Mutating an antibody Fv against ribosomal protein uL24

The target is large ribosomal subunit protein uL24 from Methanomicrobiales.

Target sequence: MVRIVSKQPRKQRKARYNAPNHTRGRFLSAALSPELRGKYNSRRTRVVKGDTVKVLRGDFAGDEGVVDAVDMKACRLVVHGVMVTKADGTEVPRPVDPSNVQITKLNLKDKLREERLGGGA

Starting antibody, numbered sequentially along each chain: VH: EVQLQQSGAELVKPGASVKLSCKASGYTSTLKRIYWVKQRPGQGPEWIGEINIDNGKTKFNEKFKSKATLTVDKSSSTAYIQLSSLTSEDSAVYYCSSPDTERSTIWRLDYWGQGTTLTVSS VL: DVVMTQTPKFLLVSAGDRVTITCKASQSIKKFLAWYQQKPGQSPKLLIYYASDRHTGVPDRFTGSGYGTDFTFTISAVQAEDLAVYFCQQLYTRRLTFGGGTKLEIK

Predicted complex (target, then binder):
């Protein structure tokens, strides 16, 4: 019997994509840098567009980039410059799991975000 | 404000090697990477490669991977490019450059050294 | 790599003329494009980023536009001090690539 049959994969994808947004926020959290942890009384926060993150693992480990997009449905980040080159030379984004990044600068255009972090700054 | 001060002009013979420097001063805490760019007269700039100041990790344009070696001395805030097996094709102005990670989006080159002219006499 | 094709290579104009320079990318780079000015004997200076955003201190006569693959840089009324080489740079990938440059001379 082929293991790839019929376990309702489209329903599994639909249920994940229909999850409430507050539940998805857990999957989009990333660790704060040590400097940010000291400044804000938090170890993690939800990543938003405009944050600067450092990739911790994989081929891009050590690289920093601004978050260009947050894919709420896939629970992945598009980090600027994190790309793969296809055989024809085309550069395409490689989505990054938030568990593999550390936030090094916060986008604080939303003042409520800073309040939620408990930041004194 | 960051300043990138490059070493002086070089006149070298074909087949030799040369090492050029780029010293950063000012608010250097905003620098994470130094980029090296080659520019020949009448041609557009060419990216040679980059070096991460904190860990020395490099990335190269494949065209220059066997030509150039990038290093950094973190204690002096100085980046270096060594060019080997020089030919007349290596005669150019070489720039170091860097984005400002505090104000900028990545890879717009906010800071430029004054350039070092390399002449390979043929 | 993303190939940047810049035209024209050379312009000779009179003061007050409108100048238009184009860059075409080999794939979509969205809005991630910068323009630089390089005056004779000087290092490049950033003018425009994100296709249309002026860098601090850049006069209003310098404008940029475009999205995707086709980008335009315009000087609305050229002044004598604008004599320079202009070039674009894509900001889409770490593997930096530049246009070939446009030399602007003023009669």
């Amino acid at each position: 019997m082929v293991r790839i049959v019929s376990k309702q994969p489209r329903k599994q994808r639909k249920a994940r994509y229909n999850a409430p947004n507050h539940t998805r926020g857990r999957f989009l959290s990333a660790a704060l840098s040590p400097e940010l942890r000291g400044k804000y009384n938090s170890r993690r926060t939800r990543v938003v567009k405009g944050d600067t993150v450092k990739v911790l693992r994989g081929d891009f480990a050590g690289d920093e980039g601004v978050v260009d997009a947050v894919d709420m449905k896939a629970c992945r980040l598009v980090v600027h410059g994190v790309m793969v080159t296809k055989a024809d030379g085309t550069e395409v984004p490689r989505p990054v799991d938030p568990s593999n990044v550390q936030i090094t600068k916060l986008n604080l255009k939303d003042k409520l975000r800073e309040e939620r972090l408990g930041g004194g700054a | 404000e960051v300043q990138l001060q490059q070493s002086g002009a070089e006149l070298v013979k074909p087949g030799a090697s040369v090492k050029l420097s780029c010293k950063a001063s000012g608010y250097t805490s905003t620098l994470k990477r130094i980029y090296w760019v080659k520019q020949r007269p009448g041609q557009g700039p060419e990216w040679i490669g980059e070096i991460n100041i904190d860990n020395g990790k490099t990335k190269f344009n494949e065209k220059f991977k066997s030509k150039a070696t990038l290093t950094v001395d973190k204690s002096s805030s100085t980046a270096y490019i060594q060019l080997s097996s020089l030919t007349s094709e290596d005669s150019a102005v070489y720039y170091c450059s860097s984005p400002d990670t505090e104000r900028s989006t990545i890879w717009r080159l906010d800071y430029w050294g004054q350039g070092t002219t390399l002449t390979v006499s043929s | 790599d993303v190939v940047m094709t810049q035209t024209p290579k050379f312009l000779l104009v009179s003061a007050g003329d409108r100048v238009t320079i184009t860059c075409k990318a080999s794939q979509s780079i969205k809005k991630f494009l910068a323009w630089y000015q390089q005056k004779p004997g000087q290092s490049p200076k950033l003018l425009i980023y994100y296709a249309s955003d002026r860098h601090t201190g850049v006069p209003d006569r310098f404008t940029g536009s475009g999205y995707g693959t086709d980008f335009t840089f315009t000087i609305s009324a050229v002044q004598a001090e604008d004599l320079a080489v202009y070039f674009c740079q894509q900001l889409y990938t770490r593997r930096l690539t530049f246009g070939g440059g446009t030399k602007l001379e003023i009669k």

All structures and outcomes described here are model predictions, and none has been checked by experiment.

The first mutant combines VH W107T and VL R94H, and predicted binding is reduced. In CDR-L3, Arg94 forms a salt bridge with target Asp63 and a hydrogen bond to the Glu64 backbone; histidine, shorter and mostly uncharged, loses both and rests against Gly81. In CDR-H3, Trp107 covers the target's His80–Gly81 loop, whereas threonine reaches only His80. Either loss could be responsible, and the starting design remains the current lead.

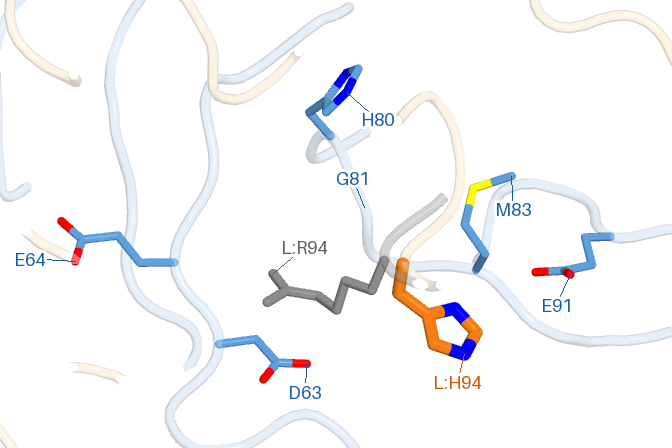
VL R94H near target Asp63, Glu64 and Gly81, with the old side chain gray, the new one orange and target residues blue. Dashes in these pictures mark polar contacts in a single prediction; the description keeps to bonds found in a majority of the models.

VH E102D with VL F32Y leaves predicted binding essentially unchanged. Tyrosine in CDR-L1 preserves the phenylalanine's contact with target His80, and its hydroxyl adds a hydrogen bond to Asp68. In CDR-H3, Glu102 only grazes target Lys105, while aspartate makes a backbone hydrogen bond with it. New polar contacts often just replace bonds to water, which may explain the lack of gain. Neither mutation is kept.

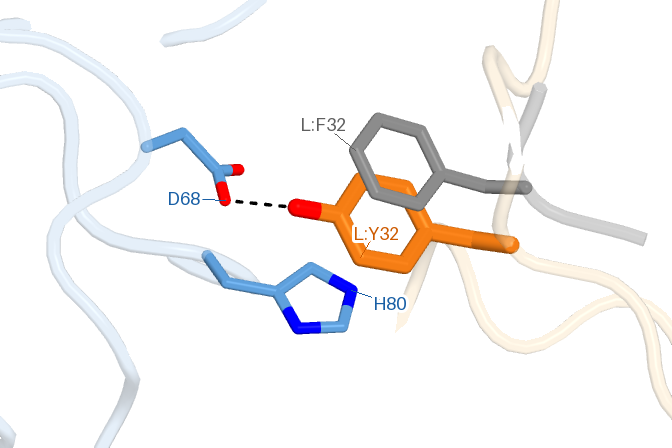
VL F32Y beside target Asp68 and His80.

Next come VL Y92S and T93H, a pair predicted to be severely damaging. In the current lead, these CDR-L3 residues lie against target Met83 and Glu91, respectively. The mutant cannot be placed reliably, so its contacts are unknown. Serine plausibly offers too little nonpolar surface to the methionine, though the bulkier histidine could also interfere.

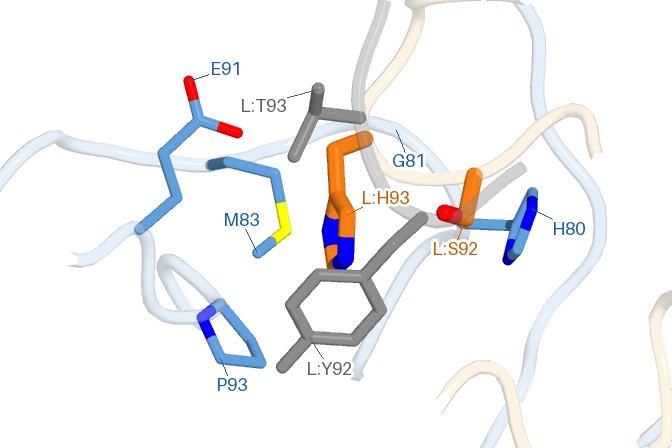
VL Y92S and T93H near target Met83 and Glu91.

VH I106Y plus VL Y92E also underperforms badly in silico, with no dependable binding geometry. Ile106 in CDR-H3 makes only a marginal contact with target His80. Glutamate at VL 92 would put a negative charge where an aromatic ring meets target Met83, a likely poor match, but its effect cannot be separated from that of the new tyrosine.

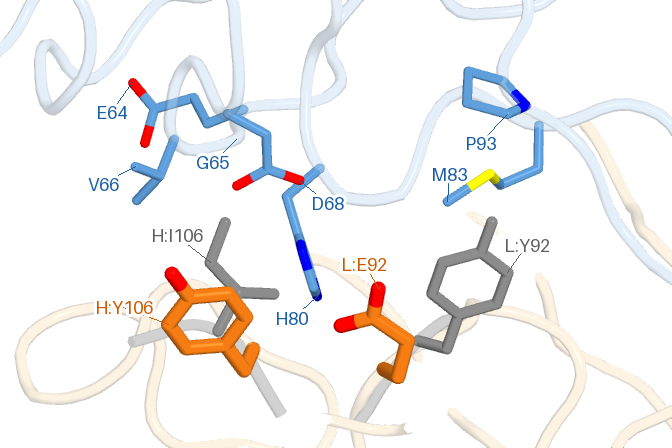
VL Y92E and VH I106Y near target Val66, His80 and Met83.

With VL F32I and Y92A, the antibody is expected to be a much weaker binder, and its position on the target is again uncertain. This mutant removes the rings that meet target His80 and Met83. Alanine is nonpolar but tiny, so position 92 may need size as well as hydrophobicity. The current lead stays.

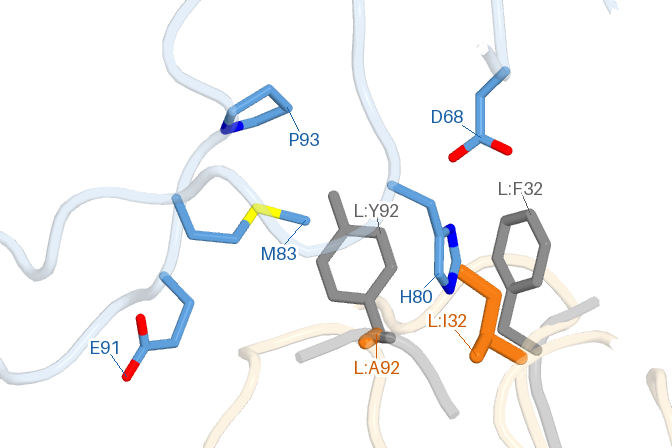
VL Y92A and F32I, overlaid on the earlier design's pose, with target His80 and Met83.

VH R33K together with VL F32Y is predicted to be tolerated, without a gain. Lysine in CDR-H1 maintains the arginine's salt bridge to target Asp63, suggesting that either positive side chain can serve, and Tyr32 again bonds to Asp68. Elsewhere, VH Lys59 gains a hydrogen bond to the target Asp59 backbone, but VH Glu50 comes near the like-charged Asp63. These effects may offset each other, and the pair is not adopted.

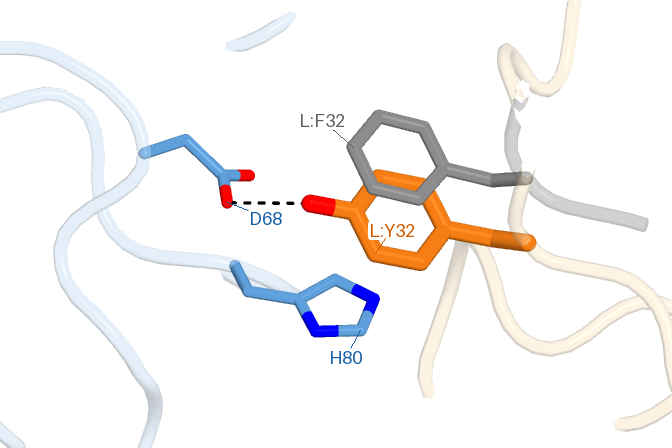
VL F32Y with target Asp68 and His80.

Pairing VL F32Y with VL Y92L improves predicted binding. Leucine takes over the contact with target Met83, a natural match for methionine's flexible, nonpolar side chain, and Tyr32 touches His80 while bonding to Asp68. VL Thr93 now also reaches Met83, and VL Val2 meets target Glu91. Since earlier mutants carrying F32Y were neutral, leucine is the likelier contributor, although it is never tested alone. Both mutations enter the current lead.

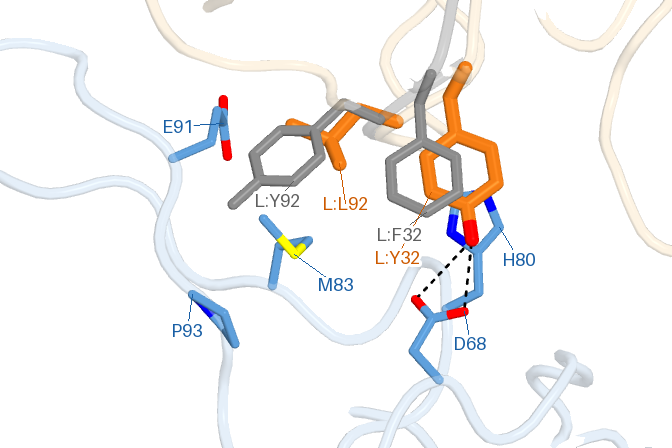
VL Y92L and F32Y near target Asp68, His80 and Met83.

The VL Q27S and R94F mutant is far inferior by the score and yields no trustworthy complex. In CDR-L1, Gln27 lies along target Glu91 and hydrogen bonds to its backbone, a reach serine may lack. Phenylalanine cannot reproduce the salt bridge from Arg94 to target Asp63. Polar anchors at separate spots are thus probably lost together.

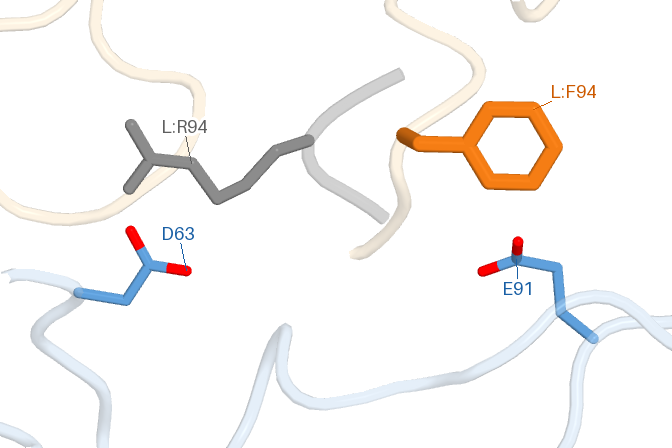
VL R94F with target Asp63 and Glu91.

VL L92I and R94K, both conservative mutations, are predicted to be damaging. Lysine retains the salt bridge to target Asp63, but isoleucine, which branches closer to the backbone than leucine, contacts His80 instead of Met83. VL Thr93 loses target Met83 and Glu91, and VH Thr105 loses Thr52. Preserving charge and hydrophobicity appears insufficient when side-chain shape changes, and the mutant is set aside.

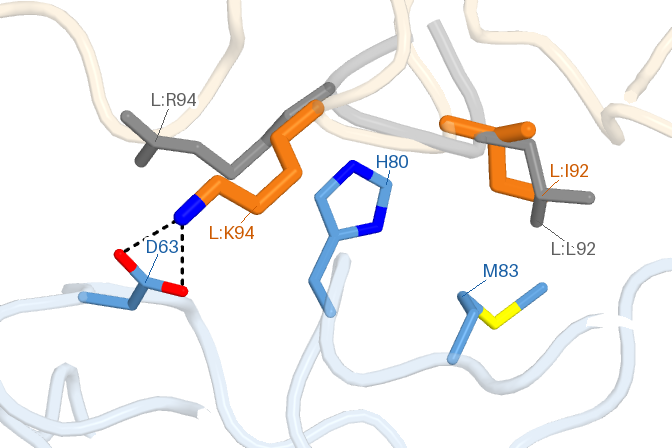
VL R94K and L92I near target Asp63, His80 and Met83.

For VH W107G with VL R94T, predicted binding is sharply reduced and the model finds no convincing placement. Glycine has no side chain to cover target His80 and Gly81, and threonine has no charge to pair with Asp63. These are the positions changed in the first mutant, and the smaller replacements may remove still more of the interface.

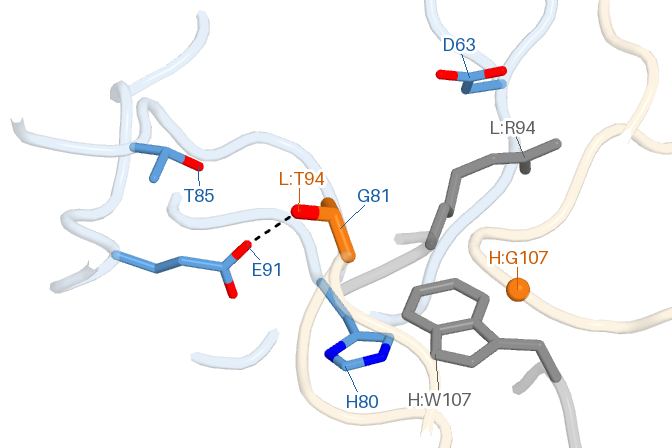
VL R94T and VH W107G near target Asp63, His80 and Gly81.

A mutant carrying VH T101W and VL Y32W outperforms the current lead in silico and replaces it. Trp32 gives up the hydrogen bond to target Asp68 but stays against His80, which VH Ile106 now contacts too. In CDR-H3, Thr101 has no consistent partner, and tryptophan only brushes target Lys105. VL Val2 loses its contact with Glu91. Better enclosure of His80 may be the benefit, though neither tryptophan can be credited alone.

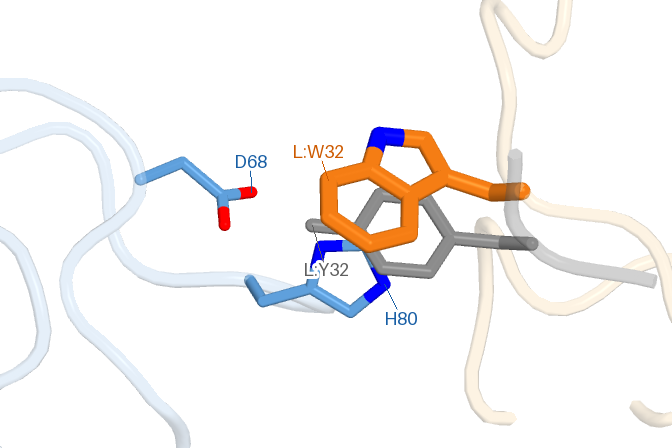
VL Y32W next to target Asp68 and His80.

Adding VH K59R and VL T93A is predicted to be advantageous, and both are carried forward. Arginine in CDR-H2 keeps the lysine's salt bridge to target Asp63. Alanine lets go of target Met83 while still touching Glu91. The clearest gain is next door, where VL Arg94 now lies against Gly81 and hydrogen bonds to the backbones of His80 and Gly81. The smaller neighbor may let it settle there, although K59R could contribute too.

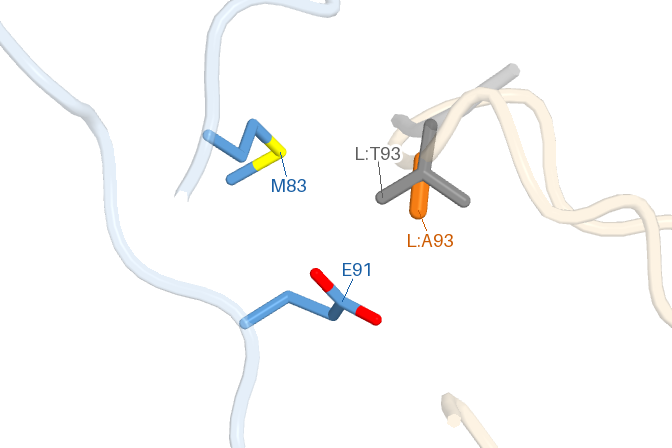
VL T93A near target Met83 and Glu91.

VH I106F with VH W107L scores about level with the current lead. Phenylalanine shifts position 106 from target His80 to Val66, leucine retains only a faint touch on His80 where tryptophan covered His80 and Gly81, and VH Thr105 loses Thr52. The new hydrophobic contact may compensate, which suggests that Trp107 is not indispensable. Neither mutation is retained.

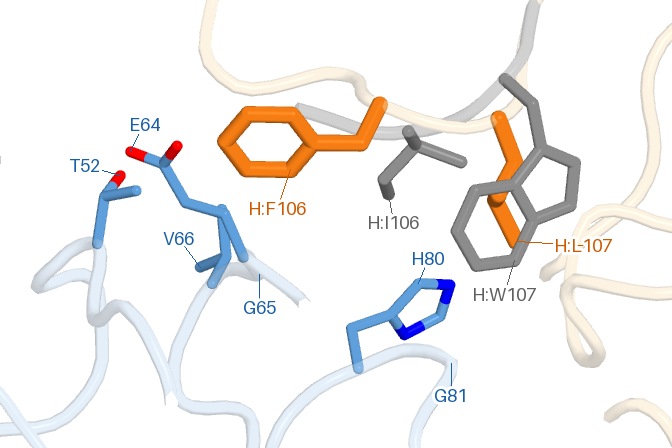
VH I106F and W107L near target Val66, His80 and Gly81.

VL W32Y plus VL L91S is expected to give a weaker binder, so the current lead stands. Tyrosine touches target His80 and restores the bond to Asp68, and serine in CDR-L3 keeps the leucine's backbone hydrogen bond to His80. However, VL Arg94 loses its close fit against Asp63 and its bonds to the Glu64 and His80 backbones. This loosening may outweigh both the Asp68 bond and a new one from VH Arg59 to the Asp59 backbone.

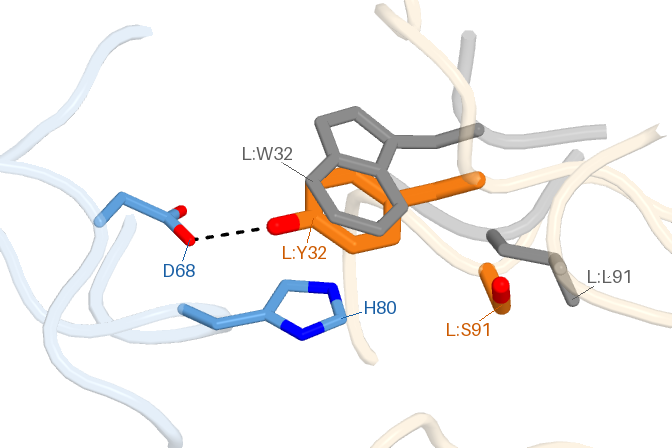
VL W32Y and L91S beside target Asp68 and His80.

The best design overall carries VH K59R and T101W with VL F32W, Y92L and T93A. It is predicted to bind far better than the start, with moderate confidence in the modelled interface.

Final sequence: VH: EVQLQQSGAELVKPGASVKLSCKASGYTSTLKRIYWVKQRPGQGPEWIGEINIDNGKTRFNEKFKSKATLTVDKSSSTAYIQLSSLTSEDSAVYYCSSPDWERSTIWRLDYWGQGTTLTVSS VL: DVVMTQTPKFLLVSAGDRVTITCKASQSIKKWLAWYQQKPGQSPKLLIYYASDRHTGVPDRFTGSGYGTDFTFTISAVQAEDLAVYFCQQLLARRLTFGGGTKLEIK

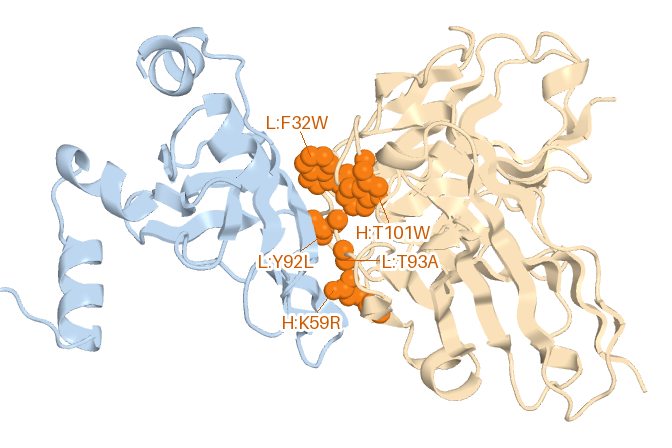
The final complex, with the target pale blue, the antibody pale orange and side chains that differ from the start as orange spheres.

For this target, the predictions favor positive charge around an acidic strand. VH Arg33, VH Arg59 and VL Arg94 converge on target Asp63, while VH Lys32 pairs with Glu64. Lysine can serve at VH 33, but VL 94 seems to suit arginine, which also bonds to the target backbone. Every mutant replacing it fares worse, though always alongside a second mutation.

The predictions also favor large nonpolar side chains around target His80, supplied by VL Trp32, VH Ile106 and VH Trp107, with some freedom at the VH pair. Target Met83 is best matched by leucine at VL 92, while a small alanine at VL 93 and glutamine at VL 27 sit against Glu91. The choices to avoid are small or acidic residues at VL 92, uncharged ones at VL 94, and trading aromatic coverage of His80 for a hydrogen bond to Asp68, which shows no clear predicted benefit.